# Antibody recognition of a clostridial acyl carrier protein

The target is an acyl carrier protein from Clostridia: MTIDKIKEVLADHLDMDTAGITSETTFDDLGIDSLETVEIMMELEDEFGIEISVADVGKTVGSLVEYIDSKKE

The starting antibody Fv, numbered sequentially along each chain, is: VH: QVQLVQSGAEVKKPGASVKVSCKASGYTFTDSYINWMRQAPGQGLEWMGWISAKRGRPKYADKFQGRVTFTLDTSISTAYMELSRLRSDDTAVYYCARTVYGSGVFDYWGQGTLVTVSS VL: DVVMTQSPLSLPVTLGQPASISCRSSQSLLDINGNTYLHWYLQKPGQSPQLLIYKVSNRASGVPDRFSGSGSGTDFTLKISRVEAEDVGVYYCMQNLNGLATFGQGTKLEIK

Backbone model:
């Protein structure tokens, strides 16, 4: 669920299919720079209705899933 | 050749607004962010924020939040910075600079626009 | 806010001699992507700033190899192995960790 929504945002932002994105995928693997990271995090805040501290998110899609799931509680 | 060309110098009174343009050429405008910086006379560089030319979503430095607005006209590959409620310490050269998606750097800069705020 | 502190602020150098500029950040510049977003810019007299070094040590296109960058954590250095007349200007370090940029105060390099 959470990973599926994250993959949707990433696919839309990157104009790509999400089939190759896994919990082990790093943001560096996707070619995402620091400005783009902020933009994506703002979109995810809107999607999940949470506040994201970018400094607390790890390097992988999986760590982002865990972070977001912890905030939904 | 990548080029960013800014609008000409402006003289404004305190309390007015100024809108500086930054026209891009030589690359796909929507593959980039446009950053805005300023430099007061004899001083260093100060980052004001960026706007995504792809999505039109801005990010402002906290100091300028509420006074600055970034906009785009993608049909003419142009970014705009509007600074309102001007005061004398807003006198500066204002720069735009490109960041290509994925790069994270300010690789091409405009020539600068002098904005003078005087009573 | 990440504070960037440069030293020295004024750097007179004899032509042909090496120069070194220090930049310190108030916190680590390692971002979520595993990159260190520390960059160097040169503003020559009367010109716009230009990119010199990105991500600590990578020279931008057209930058001579006498320029090198190094550092890690919070301490970074720009070196010029042999200063030439065209190197005169103000050098800025900049971080843009998490897409929020700040510049150092600038180091004015001039020929003595």
């Amino acid at each position: 669920m959470t990973i599926d929504k994250i993959k949707e945002v990433l696919a839309d932002h990157l104009d790509m299919d999400t089939a190759g994105i896994t919990s082990e995928t790093t943001f560096d693997d996707l070619g995402i720079d620091s400005l783009e990271t902020v933009e994506i995090m703002m979109e995810l805040e809107d999607e999940f209705g949470i506040e994201i501290s970018v400094a607390d998110v790890g390097k992988t899609v999986g760590s982002l899933v865990e972070y977001i799931d912890s905030k939904k509680e | 050749q990548v080029q960013l060309v800014q609008s000409g110098a402006e003289v404004k009174k305190p309390g007015a607004s100024v809108k500086v343009s930054c026209k891009a050429s030589g690359y796909t405008f929507t593959d980039s962010y446009i950053n805005w910086m300023r430099q007061a006379p004899g001083q260093g560089l100060e980052w004001m924020g960026w706007i995504s030319a792809k999505r039109g979503r801005p990010k402002y430095a906290d100091k300028f939040q509420g006074r600055v607005t970034f906009t785009l006209d993608t049909s003419i590959s142009t970014a705009y910075m509007e600074l309102s409620r001007l005061r004398s310490d807003d006198t500066a050269v204002y720069y735009c600079a490109r960041t290509v998606y994925g790069s994270g750097v300010f690789d091409y800069w405009g020539q600068g626009t002098l904005v003078t705020v005087s009573s | 806010d990440v504070v960037m502190t440069q030293s020295p602020l004024s750097l007179p150098v004899t032509l042909g001699q090496p120069a070194s500029i220090s930049c310190r950040s108030s916190q680590s510049l390692l971002d979520i992507n595993g990159n260190t977003y520390l960059h160097w810019y040169l503003q020559k007299p009367g010109q716009s700033p230009q990119l010199l070094i990105y991500k600590v040590s990578n020279r931008a296109s057209g930058v001579p190899d006498r320029f090198s960058g190094s550092g890690s954590g919070t301490d970074f250095t720009l070196k010029i192995s042999r200063v030439e007349a065209e190197d005169v200007g103000v050098y800025y370090c900049m971080q843009n960790l998490n897409g929020l940029a700040t510049f150092g105060q600038g180091t004015k390099l001039e020929i003595k």

All structures and changes in binding described here are computed predictions, not measurements.

## 1. Heavy Tyr101→Arg

Once heavy Tyr101→Arg is made, the antibody is predicted to bind more tightly than the starting design. In CDR-H3, tyrosine rests against target Glu36 and hydrogen-bonds to target Glu39. Arginine instead forms salt bridges with target Asp15 and Glu36. A positive charge probably suits this acidic patch well enough to outweigh some lost light-chain contacts with target Phe27 and Ser34. The variant becomes the incumbent, the design on which the next step builds.

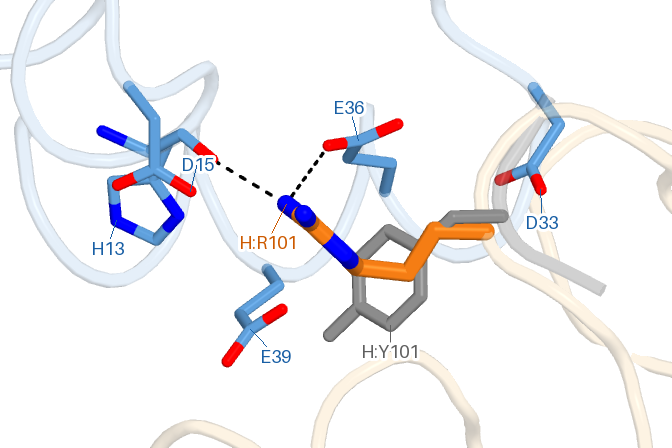
Heavy Tyr101→Arg, with the old side chain gray, the new one orange, and target His13, Asp15, Asp33, Glu36 and Glu39 blue. These views use one predicted model apiece and draw its polar contacts as dashes; the text counts only contacts that most of the models share.

## 2. Heavy Tyr33→Asp

Introduce heavy Tyr33→Asp and the result is a steep decline in predicted binding. This CDR-H1 tyrosine lies against target Leu35, Glu36 and Glu39, hydrogen-bonding to Glu39 and the Glu36 backbone. The variant cannot be placed reliably on the target, so its contacts are unknown. Plausibly, aspartate both removes a broad packing surface and repels the glutamates. The incumbent stands.

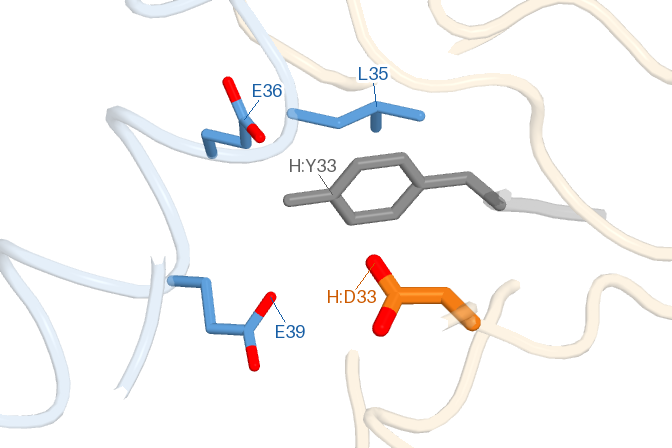
Heavy Tyr33→Asp with target Leu35, Glu36 and Glu39.

## 3. Heavy Ser52→Tyr

With heavy Ser52→Tyr in place, modelled binding is weaker than for the incumbent. The small CDR-H2 serine hydrogen-bonds to target Glu39. Tyrosine trades that bond for packing against target His13 and Glu39, and heavy Tyr33 also loses its bond to Glu39. The ring seems to disturb a close polar fit, and a salt bridge gained between heavy Arg55 and target Glu43 does not compensate. Serine stays.

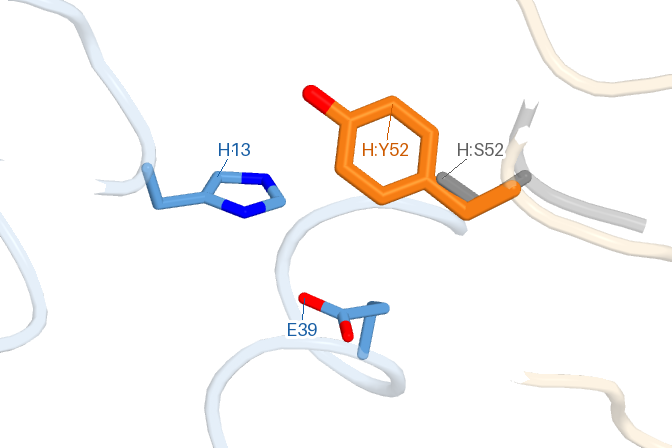
Heavy Ser52→Tyr beside target His13 and Glu39.

## 4. Heavy Ser103→Asp

Heavy Ser103→Asp is classed as affinity-preserving in the prediction. The backbone of this CDR-H3 serine hydrogen-bonds to target Asp33, whereas aspartate makes no lasting contact. Light-chain hydrogen bonds to target Asp28 and Ser34 also disappear, while heavy Lys59 gains contact with target Met42. The contacts do not explain why these losses cost so little. The incumbent is retained.

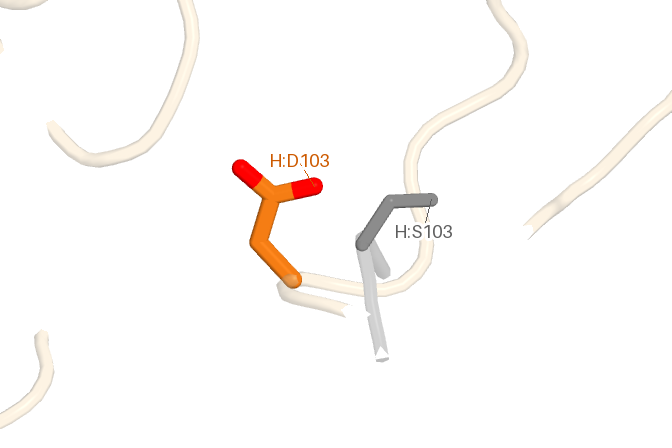
Heavy Ser103→Asp, with the old binder superposed on the new pose and no target residue near enough to draw.

## 5. Heavy Tyr33→Phe

In short, heavy Tyr33→Phe is expected to bind better. Phenylalanine keeps the ring against target Leu35, Glu36 and Glu39 but gives up the hydroxyl's hydrogen bonds, and heavy Trp50 gains contact with target Met42. Together with the aspartate result, this suggests that the ring is what matters. A partly buried hydroxyl must shed water, and its bonds may not repay that cost. The variant becomes the incumbent, carrying heavy Phe33 and Arg101.

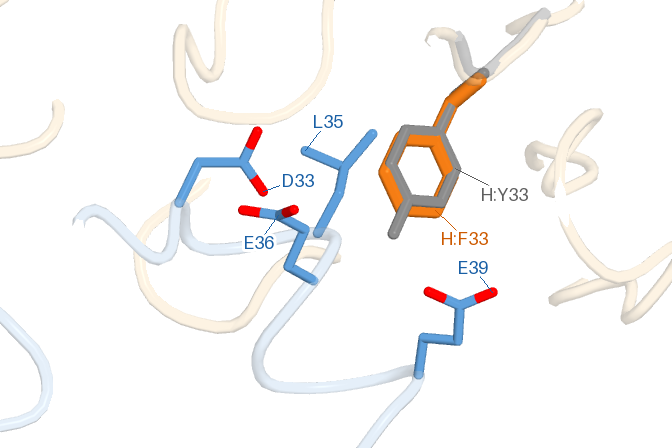
Heavy Tyr33→Phe with target Asp33, Leu35, Glu36 and Glu39.

## 6. Heavy Ser52→Arg

Once heavy Ser52→Arg is made, the antibody is predicted to bind far more loosely. Arginine replaces serine's hydrogen bond to target Glu39 with a salt bridge and also bonds to the target His13 backbone. However, heavy Arg101 loses its own salt bridge to Glu39, present in the incumbent, and heavy Arg55 loses its packing there. As with tyrosine, a large side chain seems to gain contacts at its neighbours' expense, even when its charge complements the target. Serine is kept.

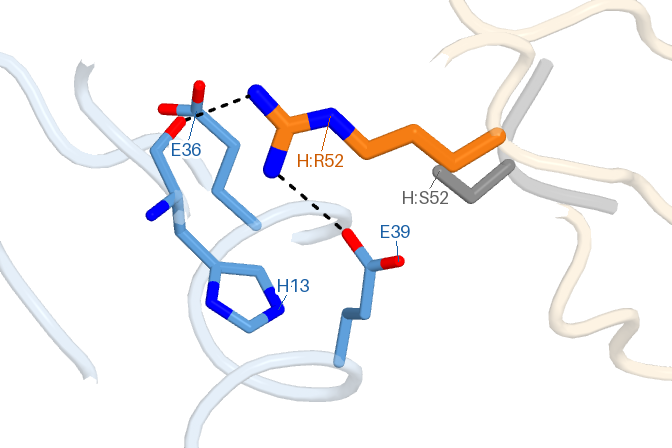
Heavy Ser52→Arg near target His13, Glu36 and Glu39.

## 7. Heavy Arg101→Leu

Introduce heavy Arg101→Leu and computed binding falls sharply. In the incumbent, arginine pairs with target Glu36 and Glu39, while leucine only leans on target Asp33. Backbone hydrogen bonds from heavy Gly102 to target Glu36 and from heavy Ser103 to target Asp33 vanish too. The charge therefore appears to help seat the whole loop on the acidic surface. Arginine remains.

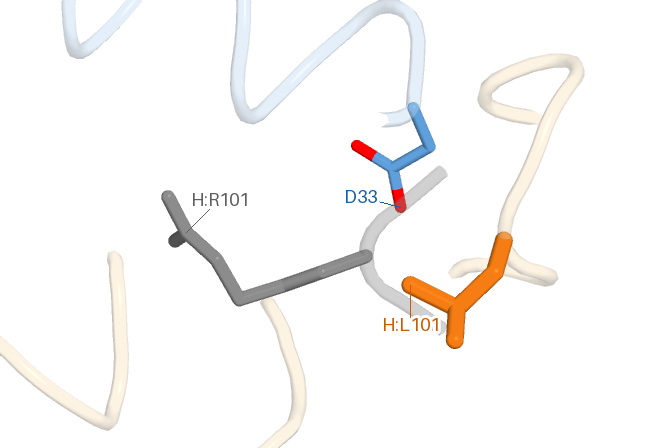
Heavy Arg101→Leu and target Asp33, with the old binder superposed on the new pose.

## 8. Light Ile32→Leu

With light Ile32→Leu in place, predicted binding is about the same as for the incumbent. This CDR-L1 isoleucine touches Gly58 and Lys59 in a target loop, and leucine retains only the Gly58 contact. The exact shape of the side chain seems to matter little here. The substitution is not carried forward.

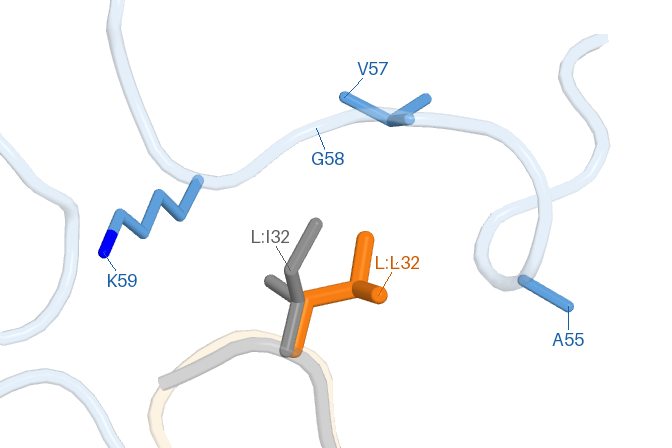
Light Ile32→Leu with target Ala55, Val57, Gly58 and Lys59.

## 9. Heavy Arg55→Ser

The prediction marks heavy Arg55→Ser as affinity-preserving. In CDR-H2, arginine forms a salt bridge with target Asp12, hydrogen-bonds to target His13, and lies against His13 and Glu39. Serine replaces all this with a hydrogen bond to target Glu39. The new bond may compensate, or the salt bridge may be worth little, as is common for ion pairs exposed to water. The incumbent is unchanged.

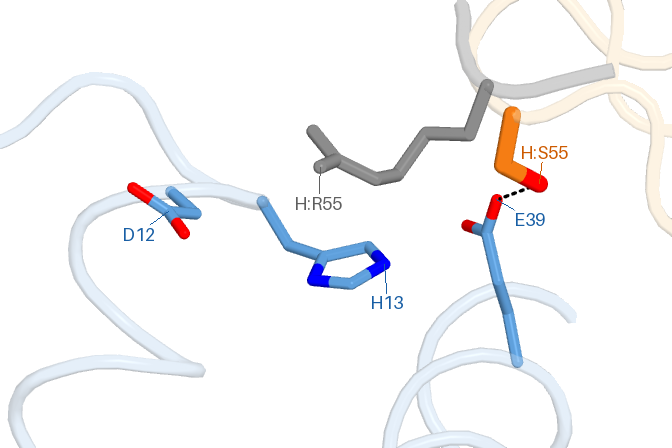
Heavy Arg55→Ser beside target Asp12, His13 and Glu39.

## 10. Light Gly99→Ile

The forecast for light Gly99→Ile is much worse binding. This CDR-L3 glycine only grazes target Ser34, Leu35 and Val38, and the isoleucine variant has no dependable binding geometry. Sparse contact need not mean spare room: glycine probably lets the loop approach the target helix more closely than a branched side chain allows. Glycine stays.

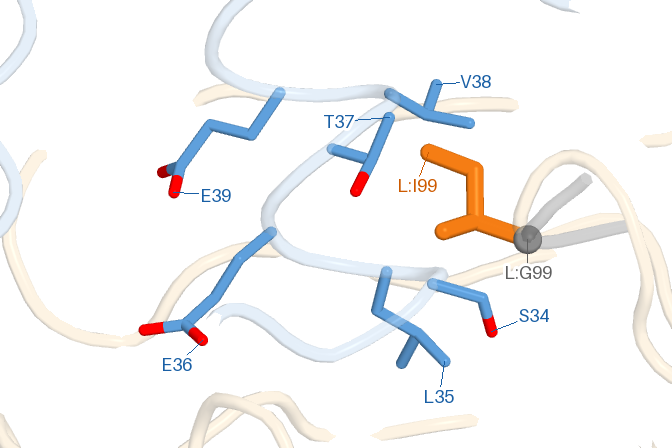
Light Gly99→Ile overlaid on the incumbent's pose, with target Ser34 through Glu39.

## 11. Light Gly99→Asp

Once light Gly99→Asp is made, the antibody is again predicted to bind far more loosely. Glycine's glancing contact with the target helix gives way to a complex that cannot be modelled with confidence. Repulsion from the acidic target may contribute, but since hydrophobic and charged replacements fare alike, lack of space or a need for glycine's backbone freedom is the simpler inference. The incumbent stands.

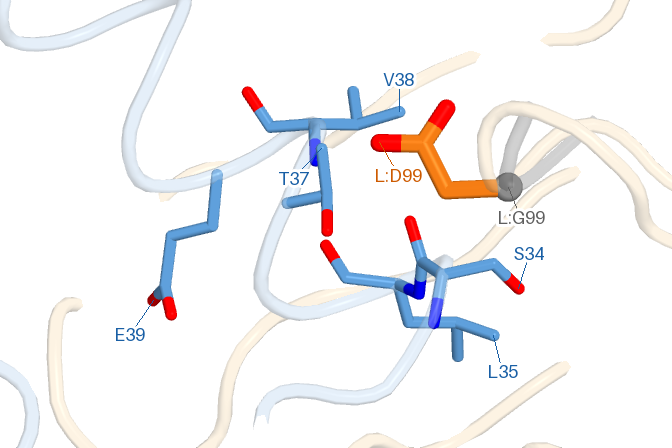
Light Gly99→Asp overlaid on the incumbent's pose, with target Ser34, Leu35, Thr37, Val38 and Glu39.

## 12. Light Tyr37→Gln

Introduce light Tyr37→Gln and a decline in modelled binding follows. The CDR-L1 tyrosine rests on target Ser34, whereas glutamine finds no consistent partner. Nearby contacts rearrange: light Asn33 gains a bond to the target Ile32 backbone, but light Asn35 loses its bond to target Asp28. A rigid ring probably supports this part of the interface better than a flexible amide. Tyrosine is retained.

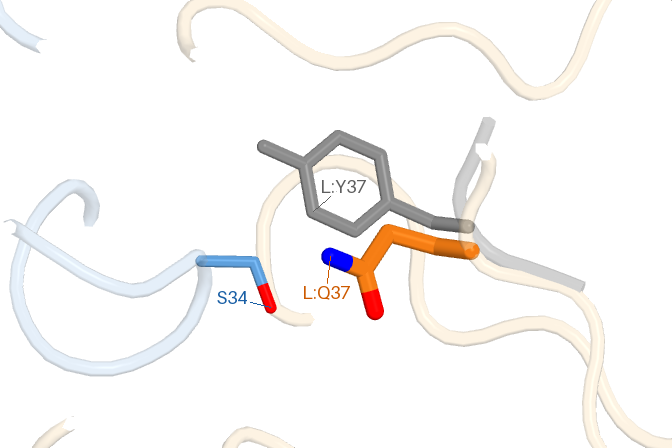
Light Tyr37→Gln beside target Ser34.

## 13. Heavy Gly104→Pro

With heavy Gly104→Pro in place, binding is predicted to be weaker than for the incumbent. This CDR-H3 glycine hydrogen-bonds through its backbone to target Asp33, while proline merely brushes target Asp33 and Ser34. Proline has no amide hydrogen to donate and restricts the loop's shape, which may also explain why heavy Gly102 loses its bond to target Glu36. The substitution is set aside.

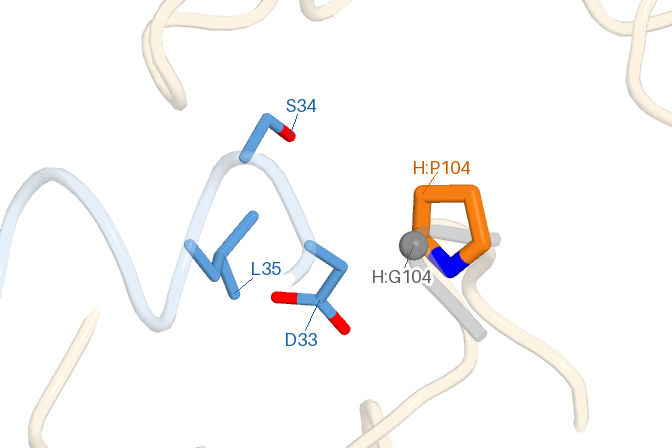
Heavy Gly104→Pro with target Asp33, Ser34 and Leu35.

## 14. Light Ile32→Asp

Light Ile32→Asp is computed to preserve affinity. Isoleucine touches target Gly58 and Lys59, and aspartate keeps contact with Lys59 without forming a salt bridge. Tolerance of both leucine and aspartate suggests that this position contributes little. The incumbent keeps isoleucine.

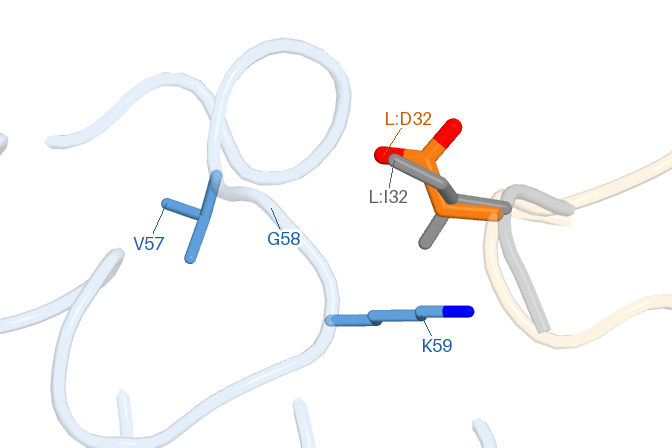
Light Ile32→Asp near target Val57, Gly58 and Lys59.

## 15. Heavy Pro58→Thr

In brief, heavy Pro58→Thr is expected to leave binding about the same. Either residue at this CDR-H2 position only skims target Met42. Heavy Arg57 gains a salt bridge with target Glu43, while heavy Trp50 and Lys59 lose contact with target Met42 and Val38, respectively. Gains and losses along the loop may roughly cancel. This step leaves the incumbent in place.

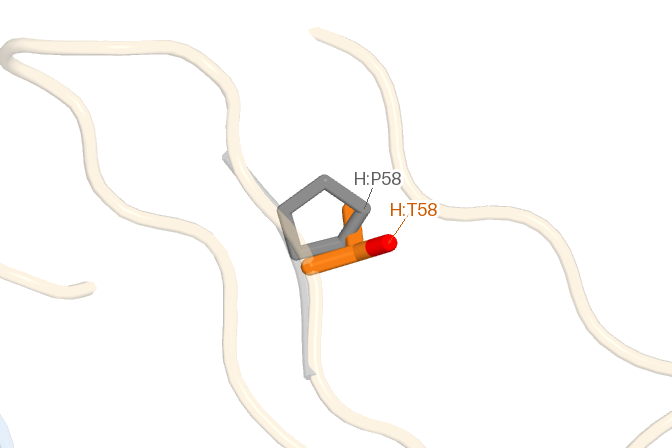
Heavy Pro58→Thr, with no target residue near enough to draw.

## 16. Heavy Gly102→Arg

Once heavy Gly102→Arg is made, the antibody is predicted to bind more loosely. The backbone of this CDR-H3 glycine hydrogen-bonds to target Asp33 and Glu36. Arginine keeps the Asp33 bond, exchanges the Glu36 bond for a salt bridge, and reaches the target Leu14 backbone. Meanwhile, heavy Trp50 and Lys59 lose their packing against target Met42 and Val38. The preceding step tolerates those same losses, so the likelier cost lies in giving up glycine's close backbone fit. Glycine remains.

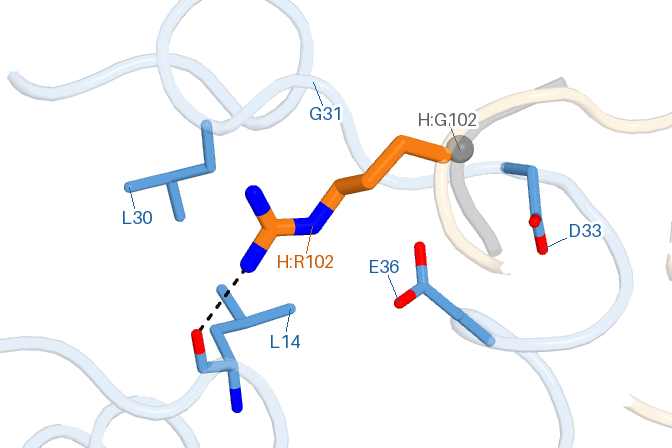
Heavy Gly102→Arg with target Leu14, Leu30, Gly31, Asp33 and Glu36.

## 17. Light Asn96→Ile

Introduce light Asn96→Ile and the result is an improvement in predicted binding. This CDR-L3 residue hydrogen-bonds to target Ser34 through its backbone, and the bond survives the substitution. Isoleucine adds packing against target Leu35, and light Tyr37 gains contact with target Asp33. The benefit probably comes from burying more of the hydrophobic leucine without sacrificing a polar bond. The variant becomes the incumbent.

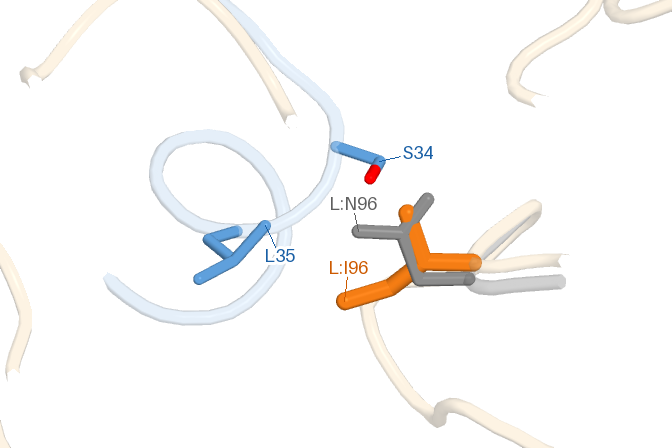
Light Asn96→Ile beside target Ser34 and Leu35.

## 18. Heavy Val100→Lys

With heavy Val100→Lys in place, modelled binding is about the same as for the incumbent. Both residues at this CDR-H3 position make only marginal contact with target Asp33, and lysine forms no salt bridge. Elsewhere, contacts are gained around target Asp12 and His13 and lost at target Val38 and Lys59. Extra positive charge seems to offer little without a well-placed partner. Valine stays.

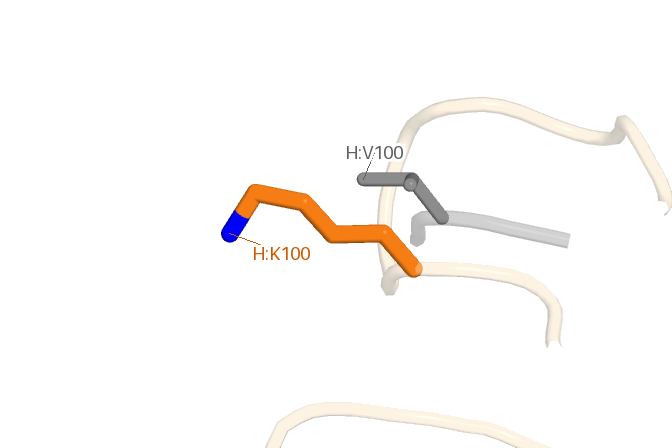
Heavy Val100→Lys, with no target residue close enough to show.

## What the target wants from a binder

The best design overall combines heavy Tyr33→Phe + heavy Tyr101→Arg + light Asn96→Ile. It is predicted to bind far better than the starting design, and its interface is modelled with moderate confidence.

Its sequence is: VH: QVQLVQSGAEVKKPGASVKVSCKASGYTFTDSFINWMRQAPGQGLEWMGWISAKRGRPKYADKFQGRVTFTLDTSISTAYMELSRLRSDDTAVYYCARTVRGSGVFDYWGQGTLVTVSS VL: DVVMTQSPLSLPVTLGQPASISCRSSQSLLDINGNTYLHWYLQKPGQSPQLLIYKVSNRASGVPDRFSGSGSGTDFTLKISRVEAEDVGVYYCMQILNGLATFGQGTKLEIK

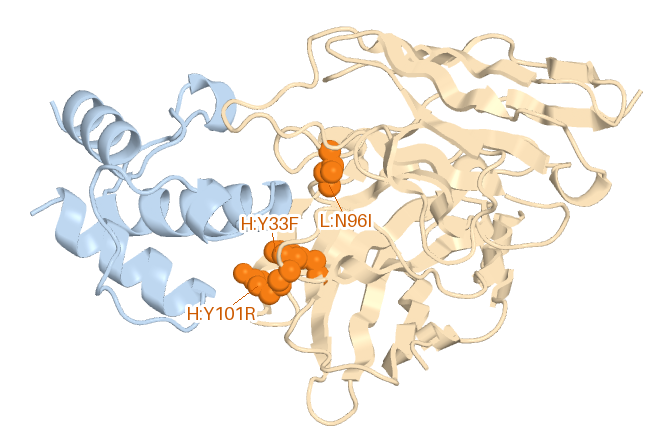
The final complex, with the target pale blue, the binder pale orange, and side chains that differ from the start as orange spheres.

The predictions favor a binder that covers the hydrophobic face formed by target Leu35, Val38 and Met42 while pairing with the surrounding acids. Heavy position 33 suits an aromatic ring, with phenylalanine preferred to tyrosine, and light position 96 suits a hydrophobic side chain that reaches target Leu35. Heavy Trp50 spans the same face, although no substitution tests it. Heavy position 101 favors arginine directed at target Glu36 and Glu39, and light position 37 favors tyrosine over glutamine against target Ser34.

Where the fit appears close, the predictions favor small residues: serine at heavy 52, and glycine at heavy 102, heavy 104 and light 99. Light 32 and heavy 55, 58, 100 and 103 tolerate the replacements tried, without predicted gain.

The changes to avoid, on these predictions, are an acid in place of the ring at heavy 33, leucine in place of the charge at heavy 101, proline at heavy 104, and bulk at the close-fitting sites. Even on this acidic target, added positive charge is favored only where it appears to reach a carboxylate without crowding its neighbours.